# Fitting a helical minibinder to a DUF3630 protein

A binder for the DUF3630 domain-containing protein from Hymenobacter faces a mixed chemical problem. The site combines strands and loops, with leucines and tyrosines lying among charged side chains. Covering the nonpolar patches releases water, but burying a charge without a partner is costly.

Target sequence: MVKINRVNGYNELIIDDNCDYSFFYSTADKLETRFNVAFINKLDGLDTLYWIFRYEGALFVLHYNIYLGVSVYPANLEKATDRENHLLNDIANWWQTN

The starting design, an 86-residue minibinder: SMSPKEKLKYWGKKQKRAAKVVAKAAKEHPEQAKKVKLAQRWLKRLNESVALFKLFAGDELLQNLYSKAANDDVGLLDGFIAEQEA

Modelled complex:
Amino acid sequence: MVKINRVNGYNELIIDDNCDYSFFYSTADKLETRFNVAFINKLDGLDTLYWIFRYEGALFVLHYNIYLGVSVYPANLEKATDRENHLLNDIANWWQTN
Amino acid sequence: SMSPKEKLKYWGKKQKRAAKVVAKAAKEHPEQAKKVKLAQRWLKRLNESVALFKLFAGDELLQNLYSKAANDDVGLLDGFIAEQEA
Repeated sequence: MVKINRVNGYNELIIDDNCDYSFFYSTADKLETRFNVAFINKLDGLDTLYWIFRYEGALFVLHYNIYLGVSVYPANLEKATDRENHLLNDIANWWQTN
Repeated sequence: SMSPKEKLKYWGKKQKRAAKVVAKAAKEHPEQAKKVKLAQRWLKRLNESVALFKLFAGDELLQNLYSKAANDDVGLLDGFIAEQEA
């Protein structure tokens, strides 16, 4: 079940807080093929993935952390505009019904 | 919001405290070896994220990502510290 949290001045969509790399890749594929976004940067870290996509002119991060799960948040973090935080609701609403 | 300098000072304090608590737990609580290994991993990631944050000064996107990574690991380490001091 997805959930939007307020985090230090920006919103964060929690897609799943206990999952594996396979779930992240499935989530990314679903966003790409069904929500029709393109990932413009794919950054790998230790036990983490940061895949950046554009939606309606704003940048978002699809984030995997093996200890915290899969989430989406505005790339601007605490500098995210009201518009960027509200666009996250579109993604959350879409995810809940698909 | 915190400046880069303020963030580095904040993380520096967290790095020092976590290092002390993790080292003490490793020495005094061999029965917690798995928890200590996780905390050691989280501290390693925090140290690397802070180093990368410094390295990418001037690249706001990368600094944001490494700031997020650092704060995530501070949260995990704060949980470990709280358990050790309870």

All structures and binding outcomes here are computed, not measured. Each step mutates the binder, starting from the best design so far.

## Step 1: L65I

Binder L65, in helix 3, rests against target strand residues Y50 and V61. L65I is predicted to render the binder more potent and is carried forward. Isoleucine keeps those contacts and adds target L43, so its branching probably suits this hydrophobic patch better.

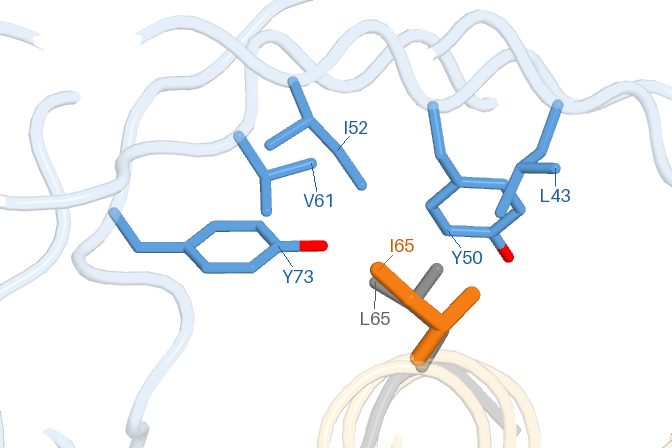
L65I beside target L43, Y50, I52, V61 and Y73, with the old side chain gray, the new one orange and target residues blue. The close-ups each come from a single predicted structure, whose polar contacts are dashed; the discussion ignores those that don't recur across predictions.

## Step 2: L62K

Binder L62, in helix 3, grazes target L43. Introduced into the best design so far, L62K produces a predicted loss in binding and is discarded. Lysine finds no stable contact, and its charge may be unwelcome beside a nonpolar patch.

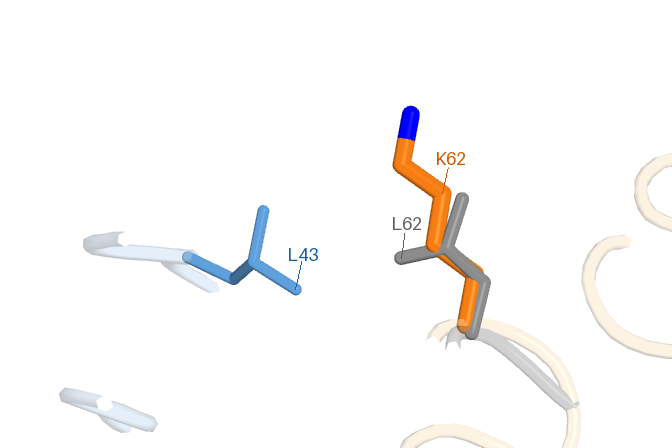
L62K beside target L43.

## Step 3: N64Y

Binder N64, in helix 3, hydrogen-bonds to the backbone of target A75 and lies against L77 in the same loop. With N64Y, the binder likely ranks far below the best design so far, so asparagine stays. The variant cannot be placed reliably. Presumably a bulky ring cannot replace the compact amide.

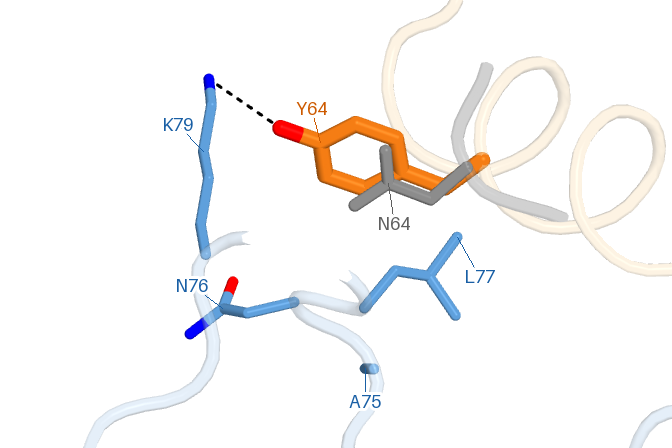
N64Y with target A75, N76, L77 and K79.

## Step 4: L38S, R41M and K44P

In helix 2, L38 contacts target Y67, R41 forms a salt bridge with target D47, and K44 contacts target L46. Predicted engagement of the target by the triple variant wanes sharply, and it is dropped. Serine and proline make no lasting contact, while methionine only brushes target Y67. Lost packing, lost charge pairing and helix distortion by proline could each contribute.

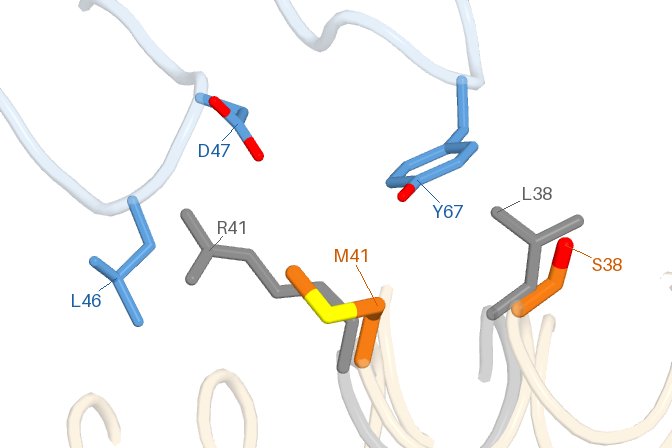
R41M and L38S near target L46, D47 and Y67.

## Step 5: E60Q, L62A and D72N

In helix 3, E60 pairs with target K79, L62 skims target L43, and D72 leans on target L68. These mutations are predicted to render the binder far less potent and are rejected. No dependable binding arrangement emerges. The variant gives up two negative charges and some nonpolar bulk, but their effects cannot be separated.

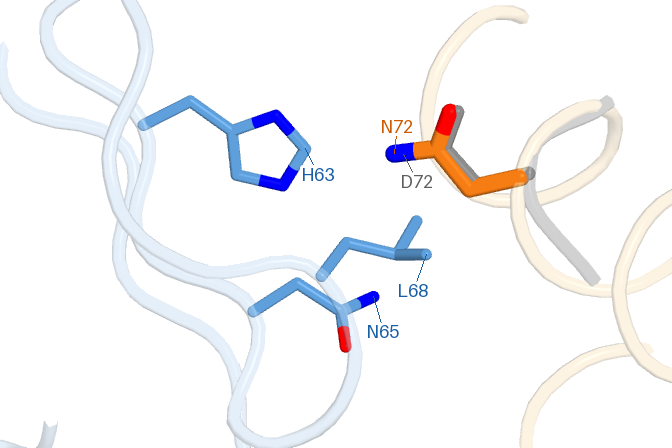
D72N near target H63, N65 and L68.

## Step 6: K68H

Binder K68, in helix 3, forms a salt bridge with target E12 and lies along target Y73. K68H produces a large predicted loss in binding, so lysine remains. The variant's placement is uncertain. Histidine, shorter and mostly neutral, probably supplies neither the reach nor the charge needed.

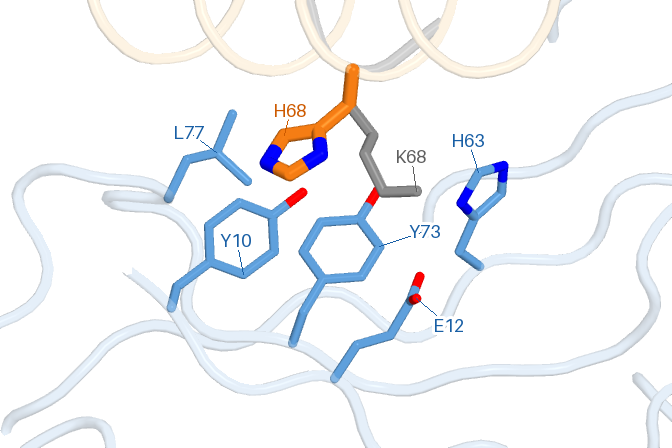
K68H, with the variant laid onto the earlier design's pose, near target Y10, E12, H63, Y73 and L77.

## Step 7: E60R

Binder E60 forms a salt bridge with target loop residue K79. With E60R, the binder likely ranks far below the best design so far, and the mutation is abandoned. Arginine merely grazes target N76. Elsewhere, binder R45 loses its bridge to target D47, and binder E48 leaves target L46. Repulsion from K79 plausibly shifts the binder.

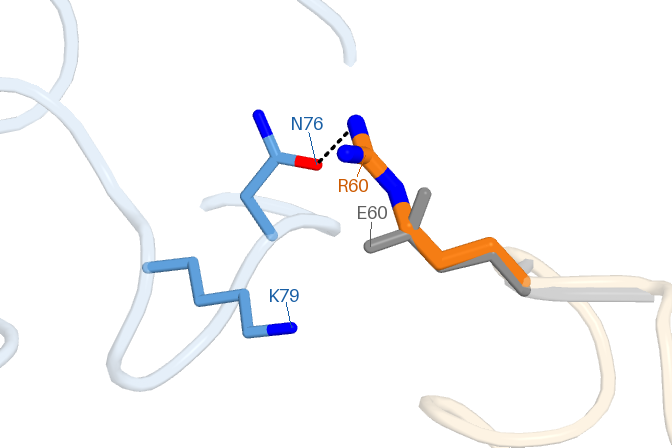
E60R with target N76 and K79.

## Step 8: L61Y

Binder L61, in helix 3, sits against target strand residue I52. Modelled engagement by the L61Y variant weakens, so leucine stays. Tyrosine keeps that contact and hydrogen-bonds to target N41, but binder I65 loses target V61. The larger ring may gain its bond at the expense of neighboring packing.

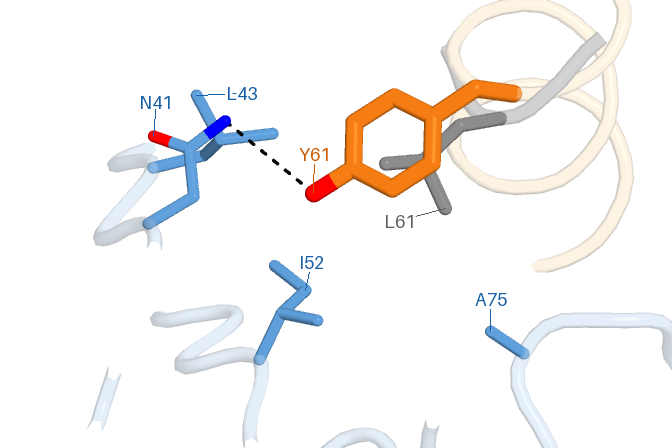
L61Y with target N41, L43, I52 and A75.

## Step 9: L55E, N71D and D73W

Binder L55 in helix 2, and N71 and D73 in helix 3, have no persistent target contacts. Together, the mutations are predicted to render the binder more potent, and all are carried forward.

W73 settles against target T48, N65 and Y67, while E55 and D71 make no lasting contact. Binder R41 gains a hydrogen bond to target Y67, although binder R45 loses target N65 and Y67, and binder E48 loses target L46. Tryptophan's broad ring offers a plausible explanation, but its contribution is not isolated.

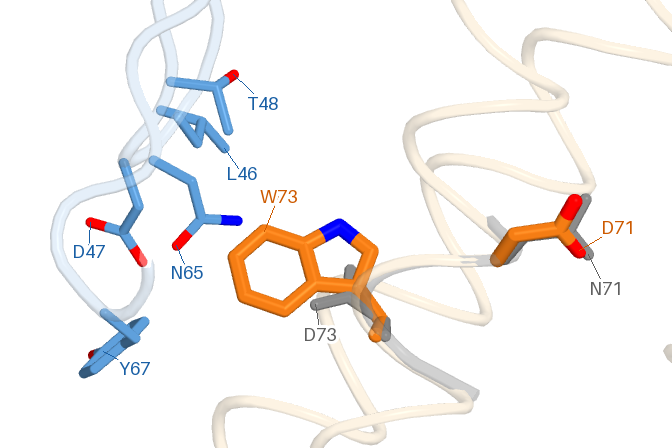
D73W and N71D near target L46, D47, T48, N65 and Y67.

## Step 10: A69G

Binder A69, in helix 3, lightly touches target Y50. Introduced into the best design so far, A69G produces a predicted gain in binding and is kept. Glycine still only grazes Y50, but binder R45 and W73 now press against target D47, with W73 leaving target T48. Although glycine usually destabilizes helices, removing the methyl group may let this one settle better.

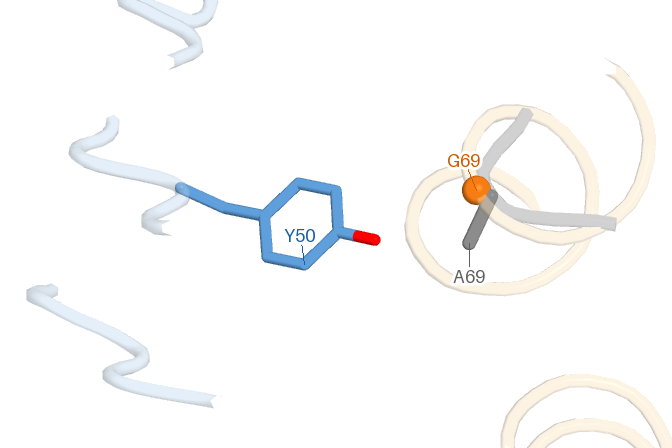
A69G beside target Y50.

## Step 11: D72P

Binder D72 contacts target L68. With D72P, the binder likely ranks far below the best design so far, and proline is rejected. It touches target N65 and L68, and binder K68 gains a hydrogen bond to target Y10. However, binder K7, I65 and L76 lose target E78, V61 and L68, respectively. Lacking a backbone NH, proline probably distorts helix 3.

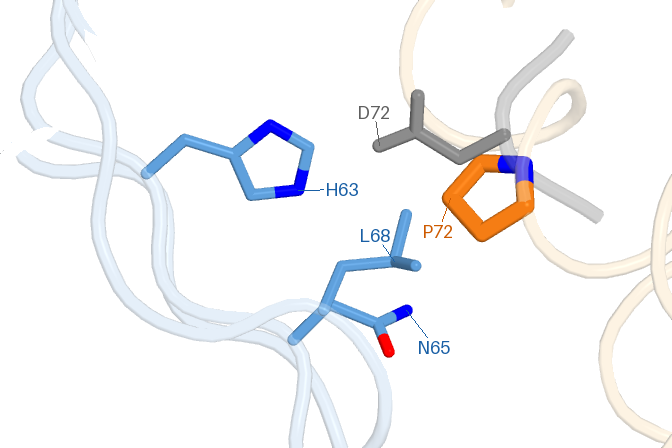
D72P with target H63, N65 and L68.

## Step 12: D72G

Binder D72, still against target L68, now loses its side chain. Predicted engagement by the D72G variant persists essentially unchanged, and aspartate is retained. Glycine just skims L68. Binder K68 trades packing against target Y10 for a hydrogen bond, binder W73 regains target T48, and binder L62 loses target L43. The aspartate side chain seems dispensable, supporting a backbone explanation for proline's effect.

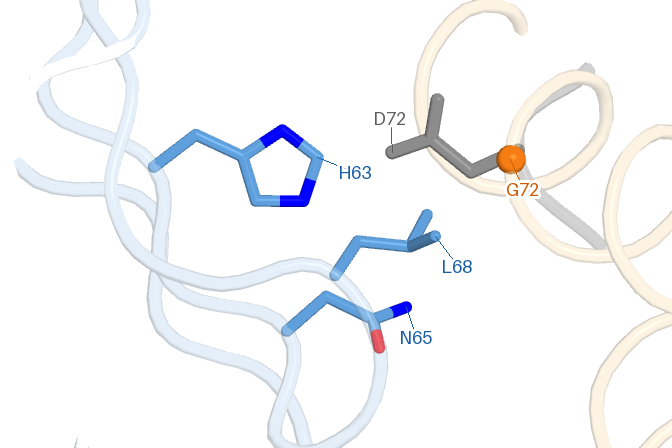
D72G with target H63, N65 and L68.

## Step 13: R45F, L62Y and S67V

Binder R45, in helix 2, lies against target L46 and D47, forming a salt bridge with the latter. In helix 3, L62 contacts target L43 and S67 brushes target L77. The mutations are predicted to render the binder less potent and are discarded.

F45 keeps the packing without the bridge, Y62 adds a hydrogen bond to target N41, and V67 meets target L77. Among other shifts, binder I65 loses target I52 and binder K68 loses target L77. Added bulk may unsettle existing contacts, though no single mutation can be blamed.

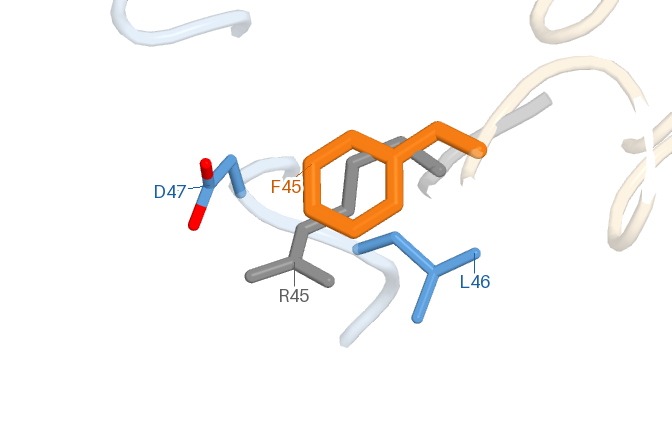
R45F with target L46 and D47.

## Step 14: R45A

Binder R45 again begins against target L46, paired with target D47. R45A produces no net change in predicted binding and is not adopted. Alanine touches only L46, which binder R41, K44 and E48 now also engage. Binder R41 loses its hydrogen bond to target Y67, and binder W73 leaves target D47. The new contacts may compensate, making this salt bridge expendable.

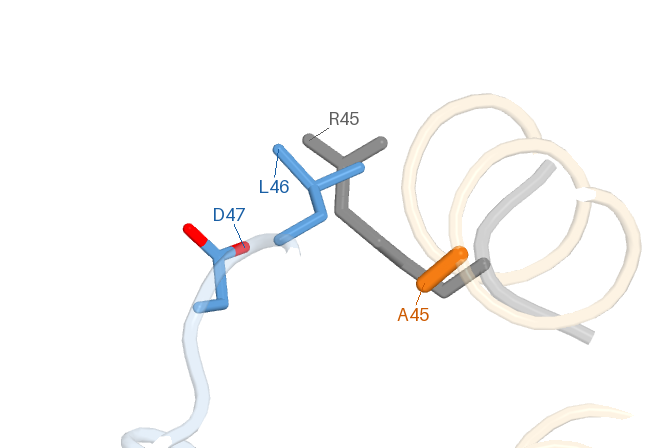
R45A with target L46 and D47.

## Step 15: R41K, I65L and G69D

Binder R41 bonds to target D47 and Y67, binder I65 nestles among target L43, Y50, I52 and V61, and binder G69 skims target Y50. With these mutations, the binder likely ranks below the best design so far, which stands.

K41 preserves arginine's bonds, and D69 hydrogen-bonds to target Y50 and H63. However, binder L65 misses target L43 and I52, binder L62 leaves L43, and binder R45 and W73 lose packing against target D47. Poorer packing may outweigh the new bonds, consistent with steps 1 and 10, but the individual effects are unresolved.

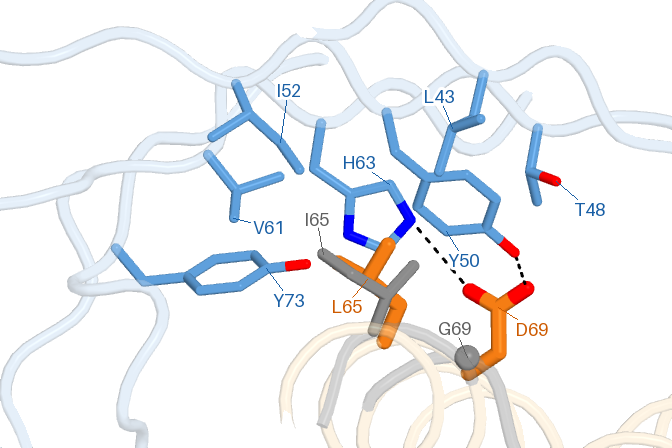
I65L and G69D with target L43, T48, Y50, I52, V61, H63 and Y73.

## Step 16: E60D

Binder E60 reaches target K79 through a salt bridge. Computed engagement by the E60D variant holds about level, and glutamate stays. The shorter aspartate makes no steady contact. The bridge therefore appears optional, suggesting that step 7 reflects the arginine introduced more than the pairing lost.

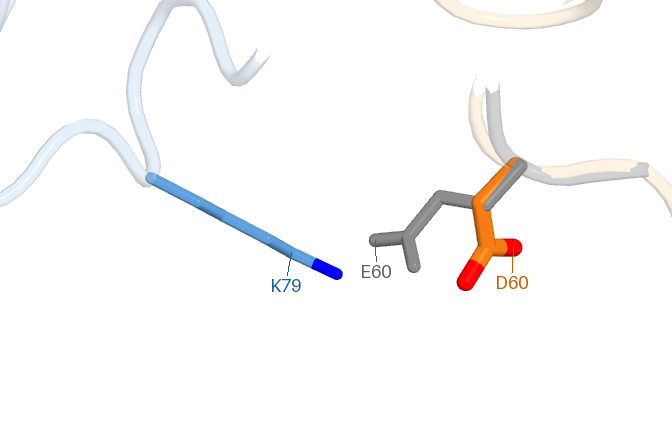
E60D beside target K79.

## The resulting design

The best design overall comes from step 10 and carries L55E, L65I, A69G, N71D and D73W. It is predicted to bind far better than the starting design, with a confidently modelled interface.

Final sequence: SMSPKEKLKYWGKKQKRAAKVVAKAAKEHPEQAKKVKLAQRWLKRLNESVALFKEFAGDELLQNIYSKGADDWVGLLDGFIAEQEA

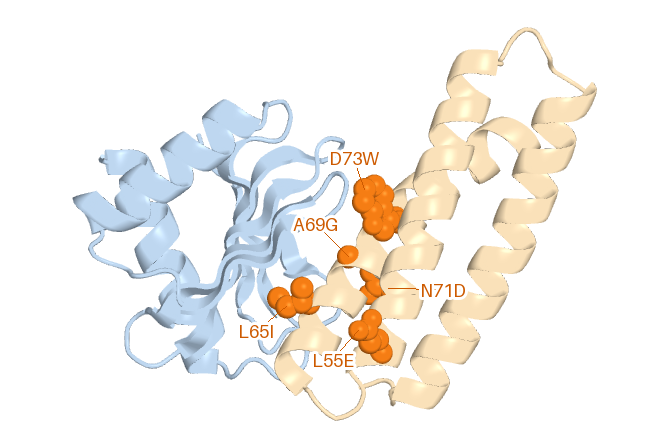
The final complex, with the target pale blue, the binder pale orange and side chains that differ from the start as orange spheres.

## What this target wants

The predictions favor close nonpolar packing from helix 3 onto the strands around target L43, Y50, I52 and V61. Isoleucine suits binder position 65, leucine suits 61 and 62, and glycine suits 69. Binder N64 supplies a compact amide for the backbone of target A75, while binder K68 supplies a long, positive side chain for target E12.

Around target D47 and Y67, the favored design places binder L38, R41, W42, W73 and L76, mostly large nonpolar groups, though none is tested alone. Side chains at binder positions 45 and 72 can shrink, and either acidic residue serves at 60.

The predictions disfavor arginine at binder position 60, lysine at 62, tyrosine at 61 or 64, histidine at 68 and proline at 72. An extra hydrogen bond appears to be a poor trade when the surrounding packing suffers.